Designing a nanobody against a Sphaerospermopsis plasmid stabilization protein

The target is a plasmid stabilization system protein from Sphaerospermopsis, or possibly one domain of it: MNIAWTPKSLRSFKRLIRKYPNLRPLIEQTLLQLAEDPFYPSLRTHKLKGELANVWSCSIDYNYRILFEFVENTEDQQEAILLLNLGTHDEVY

The starting nanobody, numbered sequentially along its chain, is: QVQLQESGGGLVQAGGSLRLSCAASAAIFNAPMIGWYRQAPGKERAAAAAARRDGSTYAADSVKGRFTISRDNAKNTVYLQMNSLKPEDTAVYYCAALELGSTIKGYWGQGTQVTVSS

All structures and binding effects described here are computed, not measured.

1. What does R52Q/Y107I, in the binder's CDR2 and CDR3, do to the starting design? Predicted binding is greatly reduced, and the variant has no reliable docked position. Binder Arg52 forms a salt bridge with target Glu28 and lies against target Arg24 despite their like charges, while binder Tyr107 only grazes target Leu32. Neutral glutamine cannot supply that salt bridge, a plausible cost, though either substitution could be responsible.

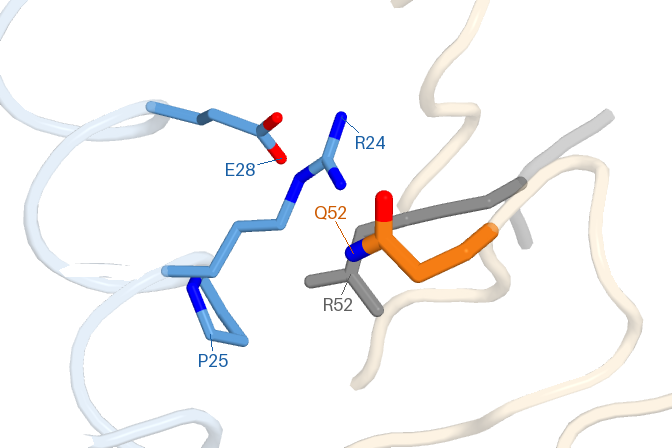
R52Q near target Arg24, Pro25 and Glu28, with the old side chain in gray, the new one in orange and target residues in blue. Throughout, dashed lines are the polar contacts of just the one model drawn; some don't hold up in repeat predictions, and the text doesn't count them.

2. How does Y58N, in CDR2, fare? Predicted binding is improved. Both tyrosine and the smaller asparagine rest against target Pro25, so an aromatic ring appears unnecessary there, but the contacts do not explain the gain. Y58N enters the running best.

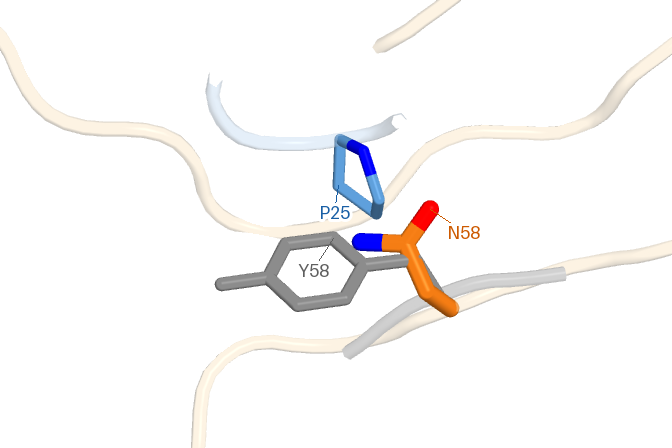
Y58N beside target Pro25.

3. What follows from R52W/I104L, in CDR2 and CDR3? The pair greatly reduces predicted binding and leaves the placement uncertain. In the running best, binder Ile104 pairs its backbone with target Ile3 and sets its side chain against target Ile3, Trp5 and Leu31. Leucine is equally hydrophobic but branches farther from the backbone and may fit differently. Tryptophan also removes the charge at binder position 52, so the cause is unresolved.

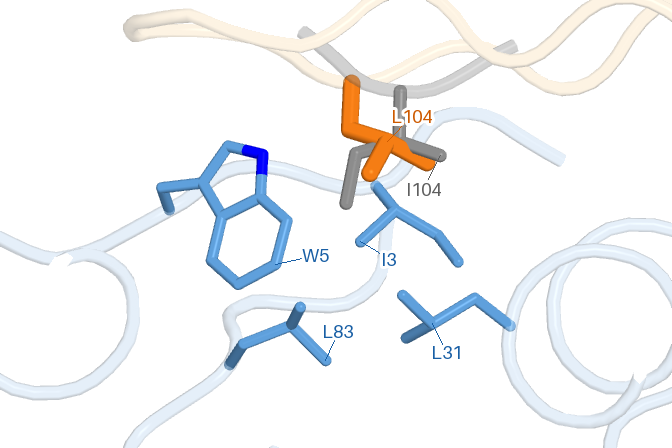
I104L among target Ile3, Trp5, Leu31 and Leu83.

4. And T103I/I104Y, at neighboring CDR3 positions? Here predicted binding is greatly reduced, with no dependable model of the complex. Binder Thr103 only brushes target Ile3, whereas Ile104 is closely surrounded by hydrophobic target side chains. A long ring with a polar tip may suit that site poorly, although the effect of T103I cannot be separated out.

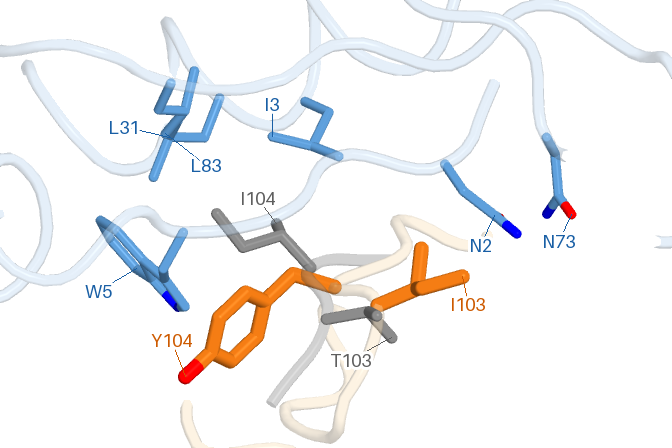
T103I/I104Y laid onto the earlier design's pose, near target Ile3, Trp5, Leu31 and Leu83.

5. What happens with S102E/K105L, also in CDR3? Predicted binding is sharply reduced, and the docking becomes unreliable. Binder Ser102 and Lys105 make only glancing contact with target Trp5 and Asn2, respectively, which does not explain so large a loss. The pair makes the loop more negative and might alter its shape.

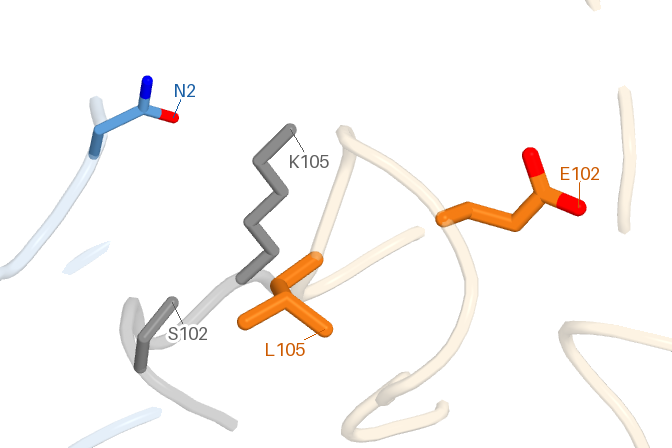
S102E/K105L laid onto the earlier design's pose, near target Asn2.

6. What is the effect of G106E, farther along CDR3? This substitution alone greatly reduces predicted binding, and no convincing complex emerges. Binder Gly106 lightly touches target Leu32 and Ala35. Glutamate would bring bulk and charge to that nonpolar spot, and it cannot adopt all of glycine's backbone angles. Either could explain why a position with so little contact matters.

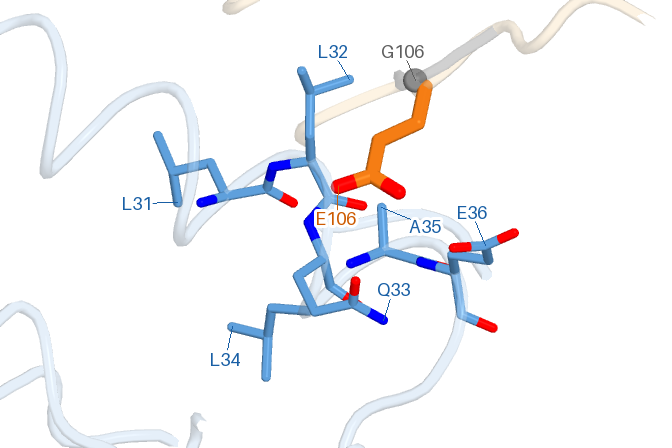
G106E laid onto the earlier design's pose, near target Leu32, Ala35 and Glu36.

7. Does K105R, in the same loop, make a difference? Predicted binding is essentially unchanged. Where lysine only skims target Asn2, arginine keeps the positive charge and makes a hydrogen bond, and binder Thr103 also settles against Asn2. Such contacts at the end of the target chain seem to add little, so Lys105 stays.

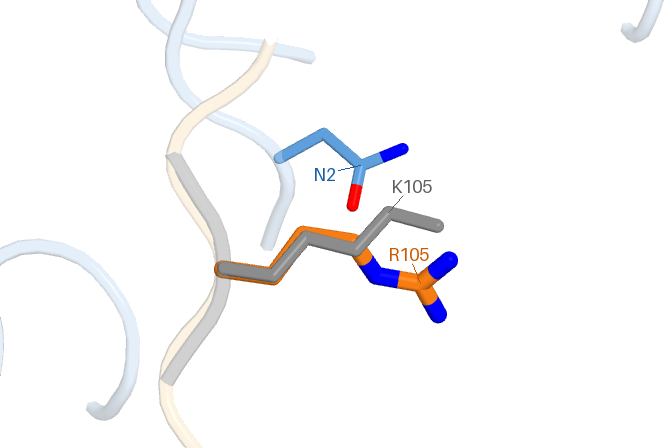
K105R beside target Asn2.

8. What does P32Y do in CDR1? It improves predicted binding. Proline has no lasting contact with the target, but tyrosine lies against target Glu28 and hydrogen-bonds to both Glu28 and Arg24. Its hydroxyl can donate and accept hydrogen bonds, which likely suits this oppositely charged pair. Binder Ser56 also gains a hydrogen bond to target Arg24, while binder Glu44 loses touch with target Pro41. The running best now carries P32Y and Y58N.

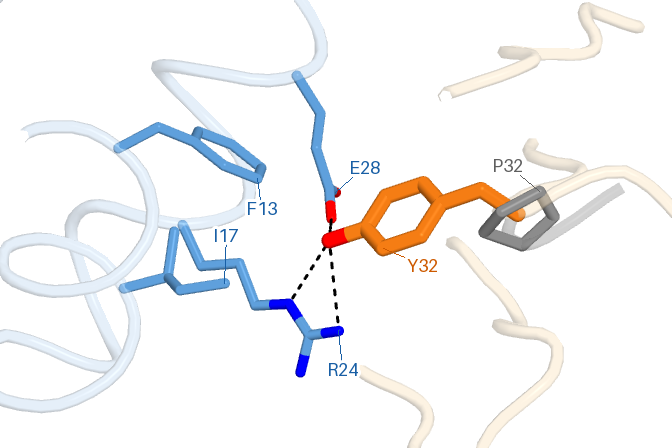
P32Y near target Phe13, Ile17, Arg24 and Glu28.

9. How does D54G/I104L, in CDR2 and CDR3, compare? Predicted binding is much reduced, and the nanobody cannot be placed with confidence. Glycine removes the salt bridge from binder Asp54 to target Arg24. Leucine at position 104 again accompanies a large loss, which raises suspicion that isoleucine's shape matters, though I104L is not isolated in either variant.

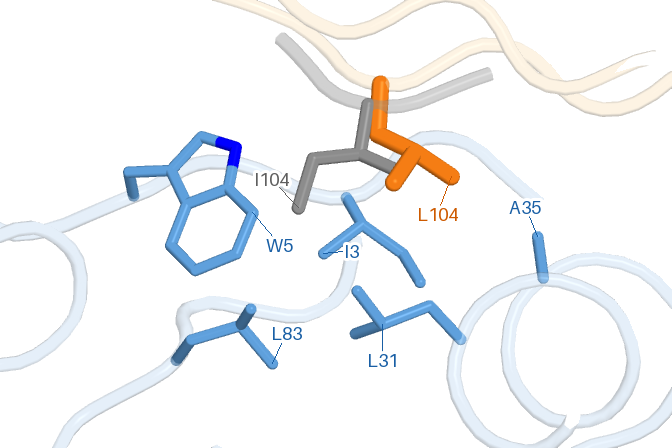
I104L near target Ile3, Trp5, Leu31 and Leu83.

10. What about R52L/L98I, in the same two loops? Predicted binding is greatly reduced, with no trustworthy binding arrangement. Binder Arg52 and Leu98 both meet target Glu28, and Leu98 also lies on target Leu31 and Leu32. The variant removes a polar partner for Glu28 and reshapes a hydrophobic contact beside it, and either change may contribute.

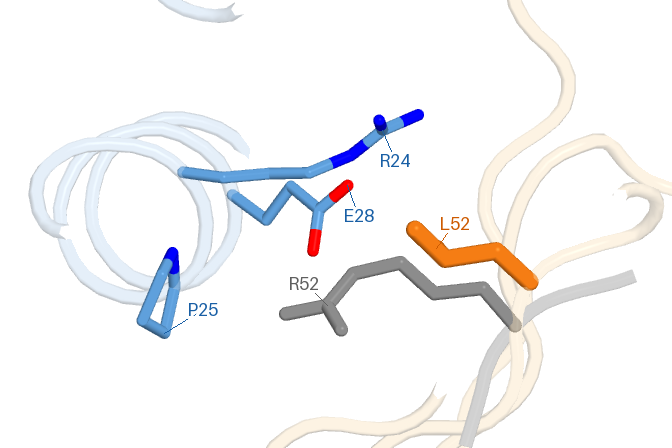
R52L near target Arg24, Pro25 and Glu28.

11. Where does Y32I/R52K, in CDR1 and CDR2, lead? It leads to greatly reduced predicted binding and an uncertain pose. Isoleucine cannot reproduce the hydrogen bonds from binder Tyr32 to target Arg24 and Glu28. Lysine keeps the charge of binder Arg52 but lacks its flat, branched tip. A positive charge at position 52 is apparently insufficient in this combination.

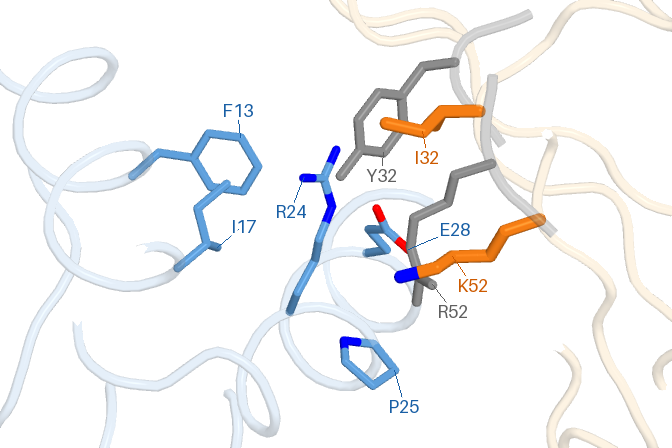
Y32I/R52K near target Arg24, Pro25 and Glu28.

12. What comes of R52Y/D54W, both in CDR2? Predicted binding is about unchanged. Like arginine, binder Tyr52 lies against target Arg24 and Glu28, but it offers Glu28 a neutral hydrogen bond and brings no like charge near Arg24. Binder Trp54 only grazes Arg24, giving up the aspartate's salt bridge. Binder Ser56 and Asn58 also lose their contacts with target Arg24 and Pro25. The salt bridges from positions 52 and 54 thus appear replaceable, at least together, but the running best is kept.

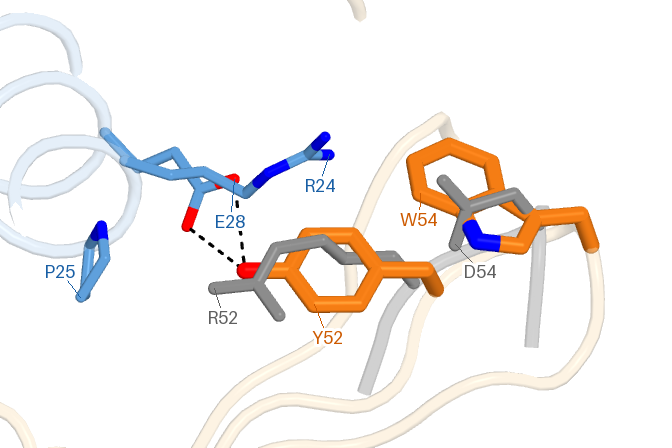
R52Y/D54W near target Arg24, Pro25 and Glu28.

13. How does Y32H perform in CDR1? It leaves predicted binding virtually unchanged. Histidine retains tyrosine's hydrogen bond to target Glu28, without the packing or the bond to target Arg24. This suggests that the bond to Glu28 is the main contribution of binder position 32. Tyr32 is retained.

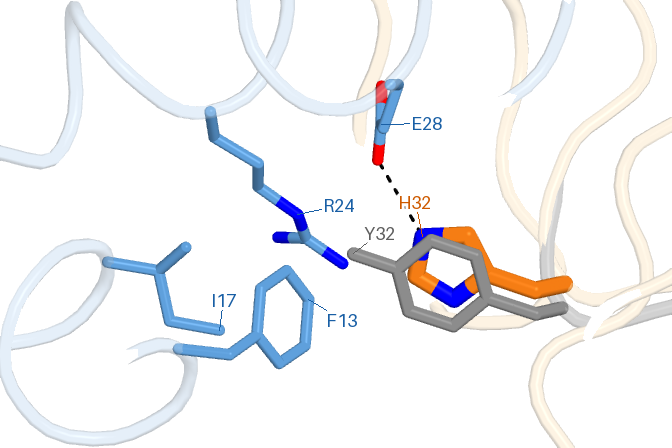
Y32H near target Arg24 and Glu28.

14. What results from R52G/L100R, in CDR2 and CDR3? Predicted binding is heavily reduced, and the modelled complex is unreliable. Glycine at binder position 52 has no side chain to offer target Glu28. Arginine replaces binder Leu100, which rests on target Phe13, and so would put a charge at a hydrophobic contact. Both are plausible costs, and their shares are unknown.

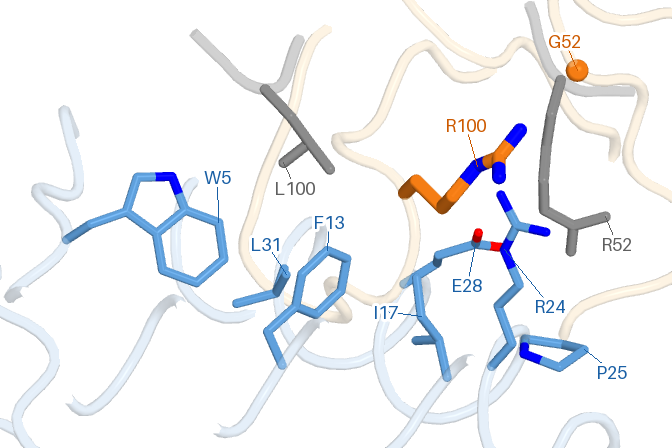
R52G/L100R laid onto the earlier design's pose, near target Trp5, Phe13, Arg24 and Glu28.

15. What does Y32I/R52L, in CDR1 and CDR2, produce? Predicted binding is greatly reduced. The complex can still be modelled: binder Ile32 lies against target Glu28 and binder Leu52 skims it, but the hydrogen bonds and salt bridge from these positions are gone. Binder Ser56 and Arg45 lose hydrogen bonds to target Arg24 and Gln33, while binder Trp108 gains one to target Glu36. The likely lesson is that Glu28 needs polar partners, since nonpolar ones cover its charge without satisfying it.

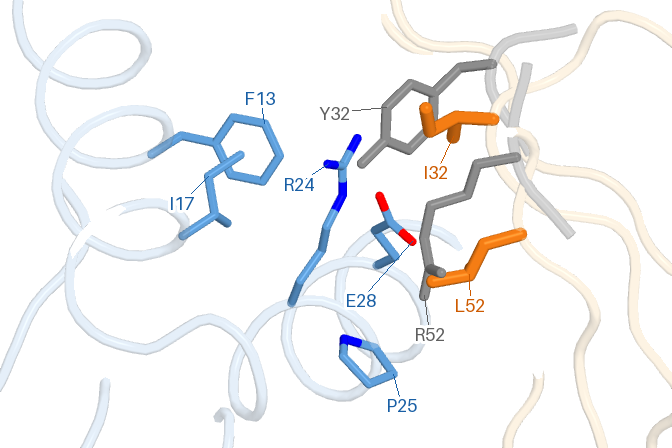
Y32I/R52L near target Arg24, Pro25 and Glu28.

16. What does G101I/S102P, in the middle of CDR3, bring? Predicted binding is improved. The new side chains make only light contact, Ile101 with target Trp5 and Leu10, and Pro102 with Trp5. However, the backbone hydrogen bond to Trp5 shifts from binder position 101 to Leu100, and binder Ile104 now reaches target Leu83. Replacing glycine and adding proline both restrict a backbone, so the pair may hold the loop in a better-fitting shape. Neither can be credited alone, and both join the running best.

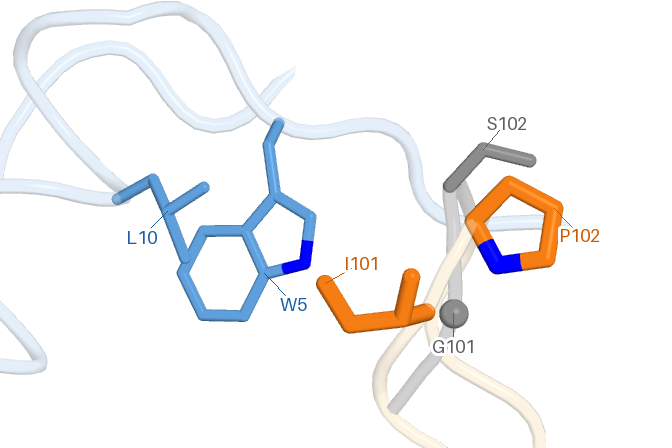
G101I/S102P beside target Trp5 and Leu10.

17. How does the neighboring substitution L100M do? Predicted binding stays nearly unchanged. Methionine keeps leucine's backbone hydrogen bond to target Trp5 and its contacts with Trp5 and Phe13, and extends to target Leu31. Either hydrophobic side chain seems adequate for this aromatic surface, and Leu100 remains.

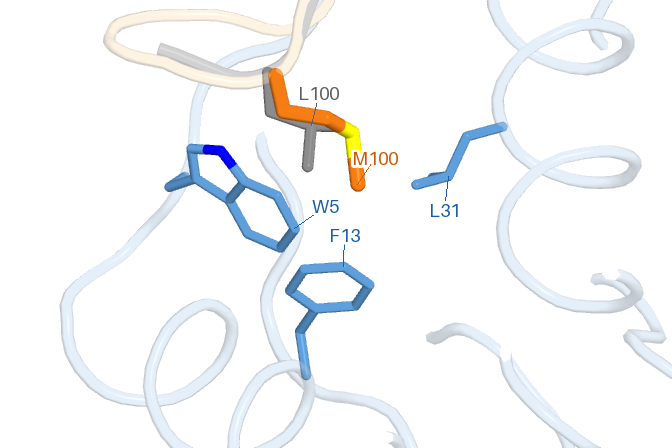
L100M among target Trp5, Phe13 and Leu31.

18. What happens with L98F/I101R, both in CDR3? The variant shows greatly reduced predicted binding. Binder Phe98 keeps leucine's contacts with target Glu28 and Leu32 and adds Leu31. Binder Arg101 lies on target Leu10 but brings its positive charge close to target Lys14. Despite some new contacts elsewhere, binder Tyr37, Ser56 and Ile104 lose theirs with target Gln29, Arg24 and Leu83, respectively. Charge repulsion, a bulky ring shifting the fit, or both could be responsible.

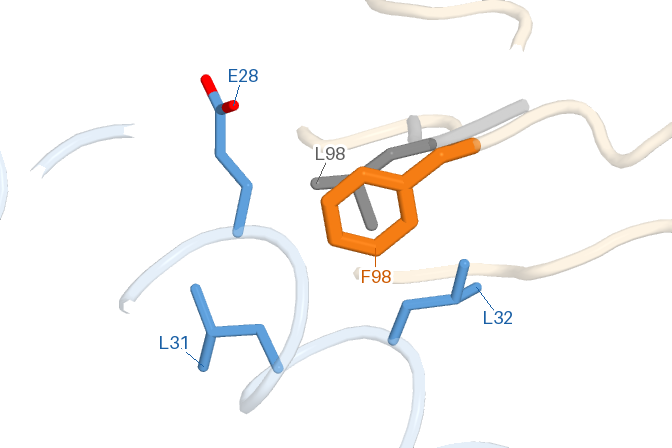
L98F near target Glu28, Leu31 and Leu32.

19. What does I101Y do in that loop? Predicted binding is effectively unchanged. Tyrosine rests against target Leu10, which isoleucine only brushes, so the position appears to accept a large neutral side chain without benefiting from the extra contact. Ile101 is kept.

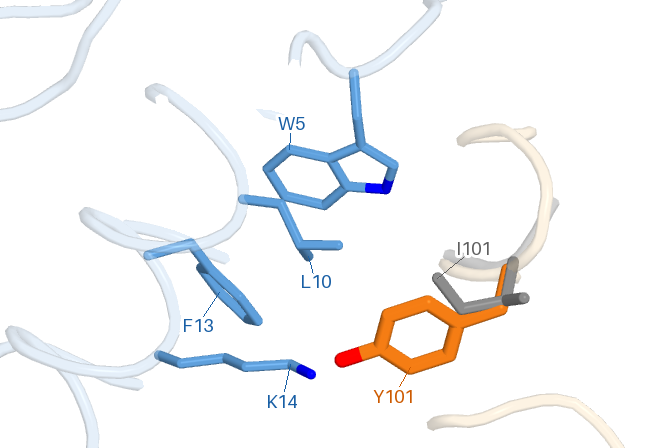
I101Y near target Trp5, Leu10, Phe13 and Lys14.

The overall best is variant 16, which carries P32Y/Y58N/G101I/S102P. Its predicted binding is greatly improved over the starting design, and its interface is modelled with confidence.

Its sequence is: QVQLQESGGGLVQAGGSLRLSCAASAAIFNAYMIGWYRQAPGKERAAAAAARRDGSTNAADSVKGRFTISRDNAKNTVYLQMNSLKPEDTAVYYCAALELIPTIKGYWGQGTQVTVSS

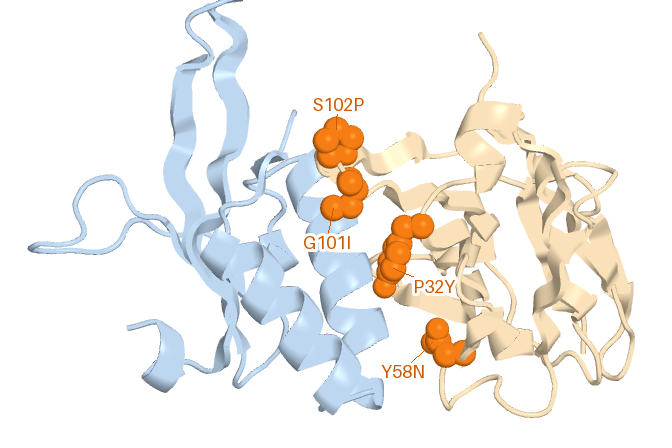
The whole final complex, with the target in pale blue, the binder in pale orange and the side chains that differ from the start as orange spheres.

What does this target want from a binder? At the target's charged Arg24 and Glu28, the predictions favor hydrogen-bonding side chains: tyrosine or histidine at binder position 32, and Arg52 with Asp54, for which Tyr52 with Trp54 is a comparable alternative. Beside target Pro25, they prefer asparagine to tyrosine at position 58.

On the hydrophobic surface formed by target Ile3, Trp5, Phe13, Leu31, Leu32 and Leu83, they favor binder Leu98, leucine or methionine at 100, and Ile104, with backbone hydrogen bonds to target Ile3 and Trp5. Isoleucine or tyrosine at 101, followed by Pro102, suits this loop. Binder Met33 and Ala96 and the framework residues Tyr37, Glu44, Arg45 and Trp108 complete the modelled interface, though their alternatives are untested.

The clearest things to avoid, according to the predictions, are glutamate in place of Gly106 and aliphatic side chains at both 32 and 52. Replacing Leu98 or Ile104, putting arginine at 100 or 101, and the pair S102E/K105L also look risky, although each of these substitutions appears only alongside another.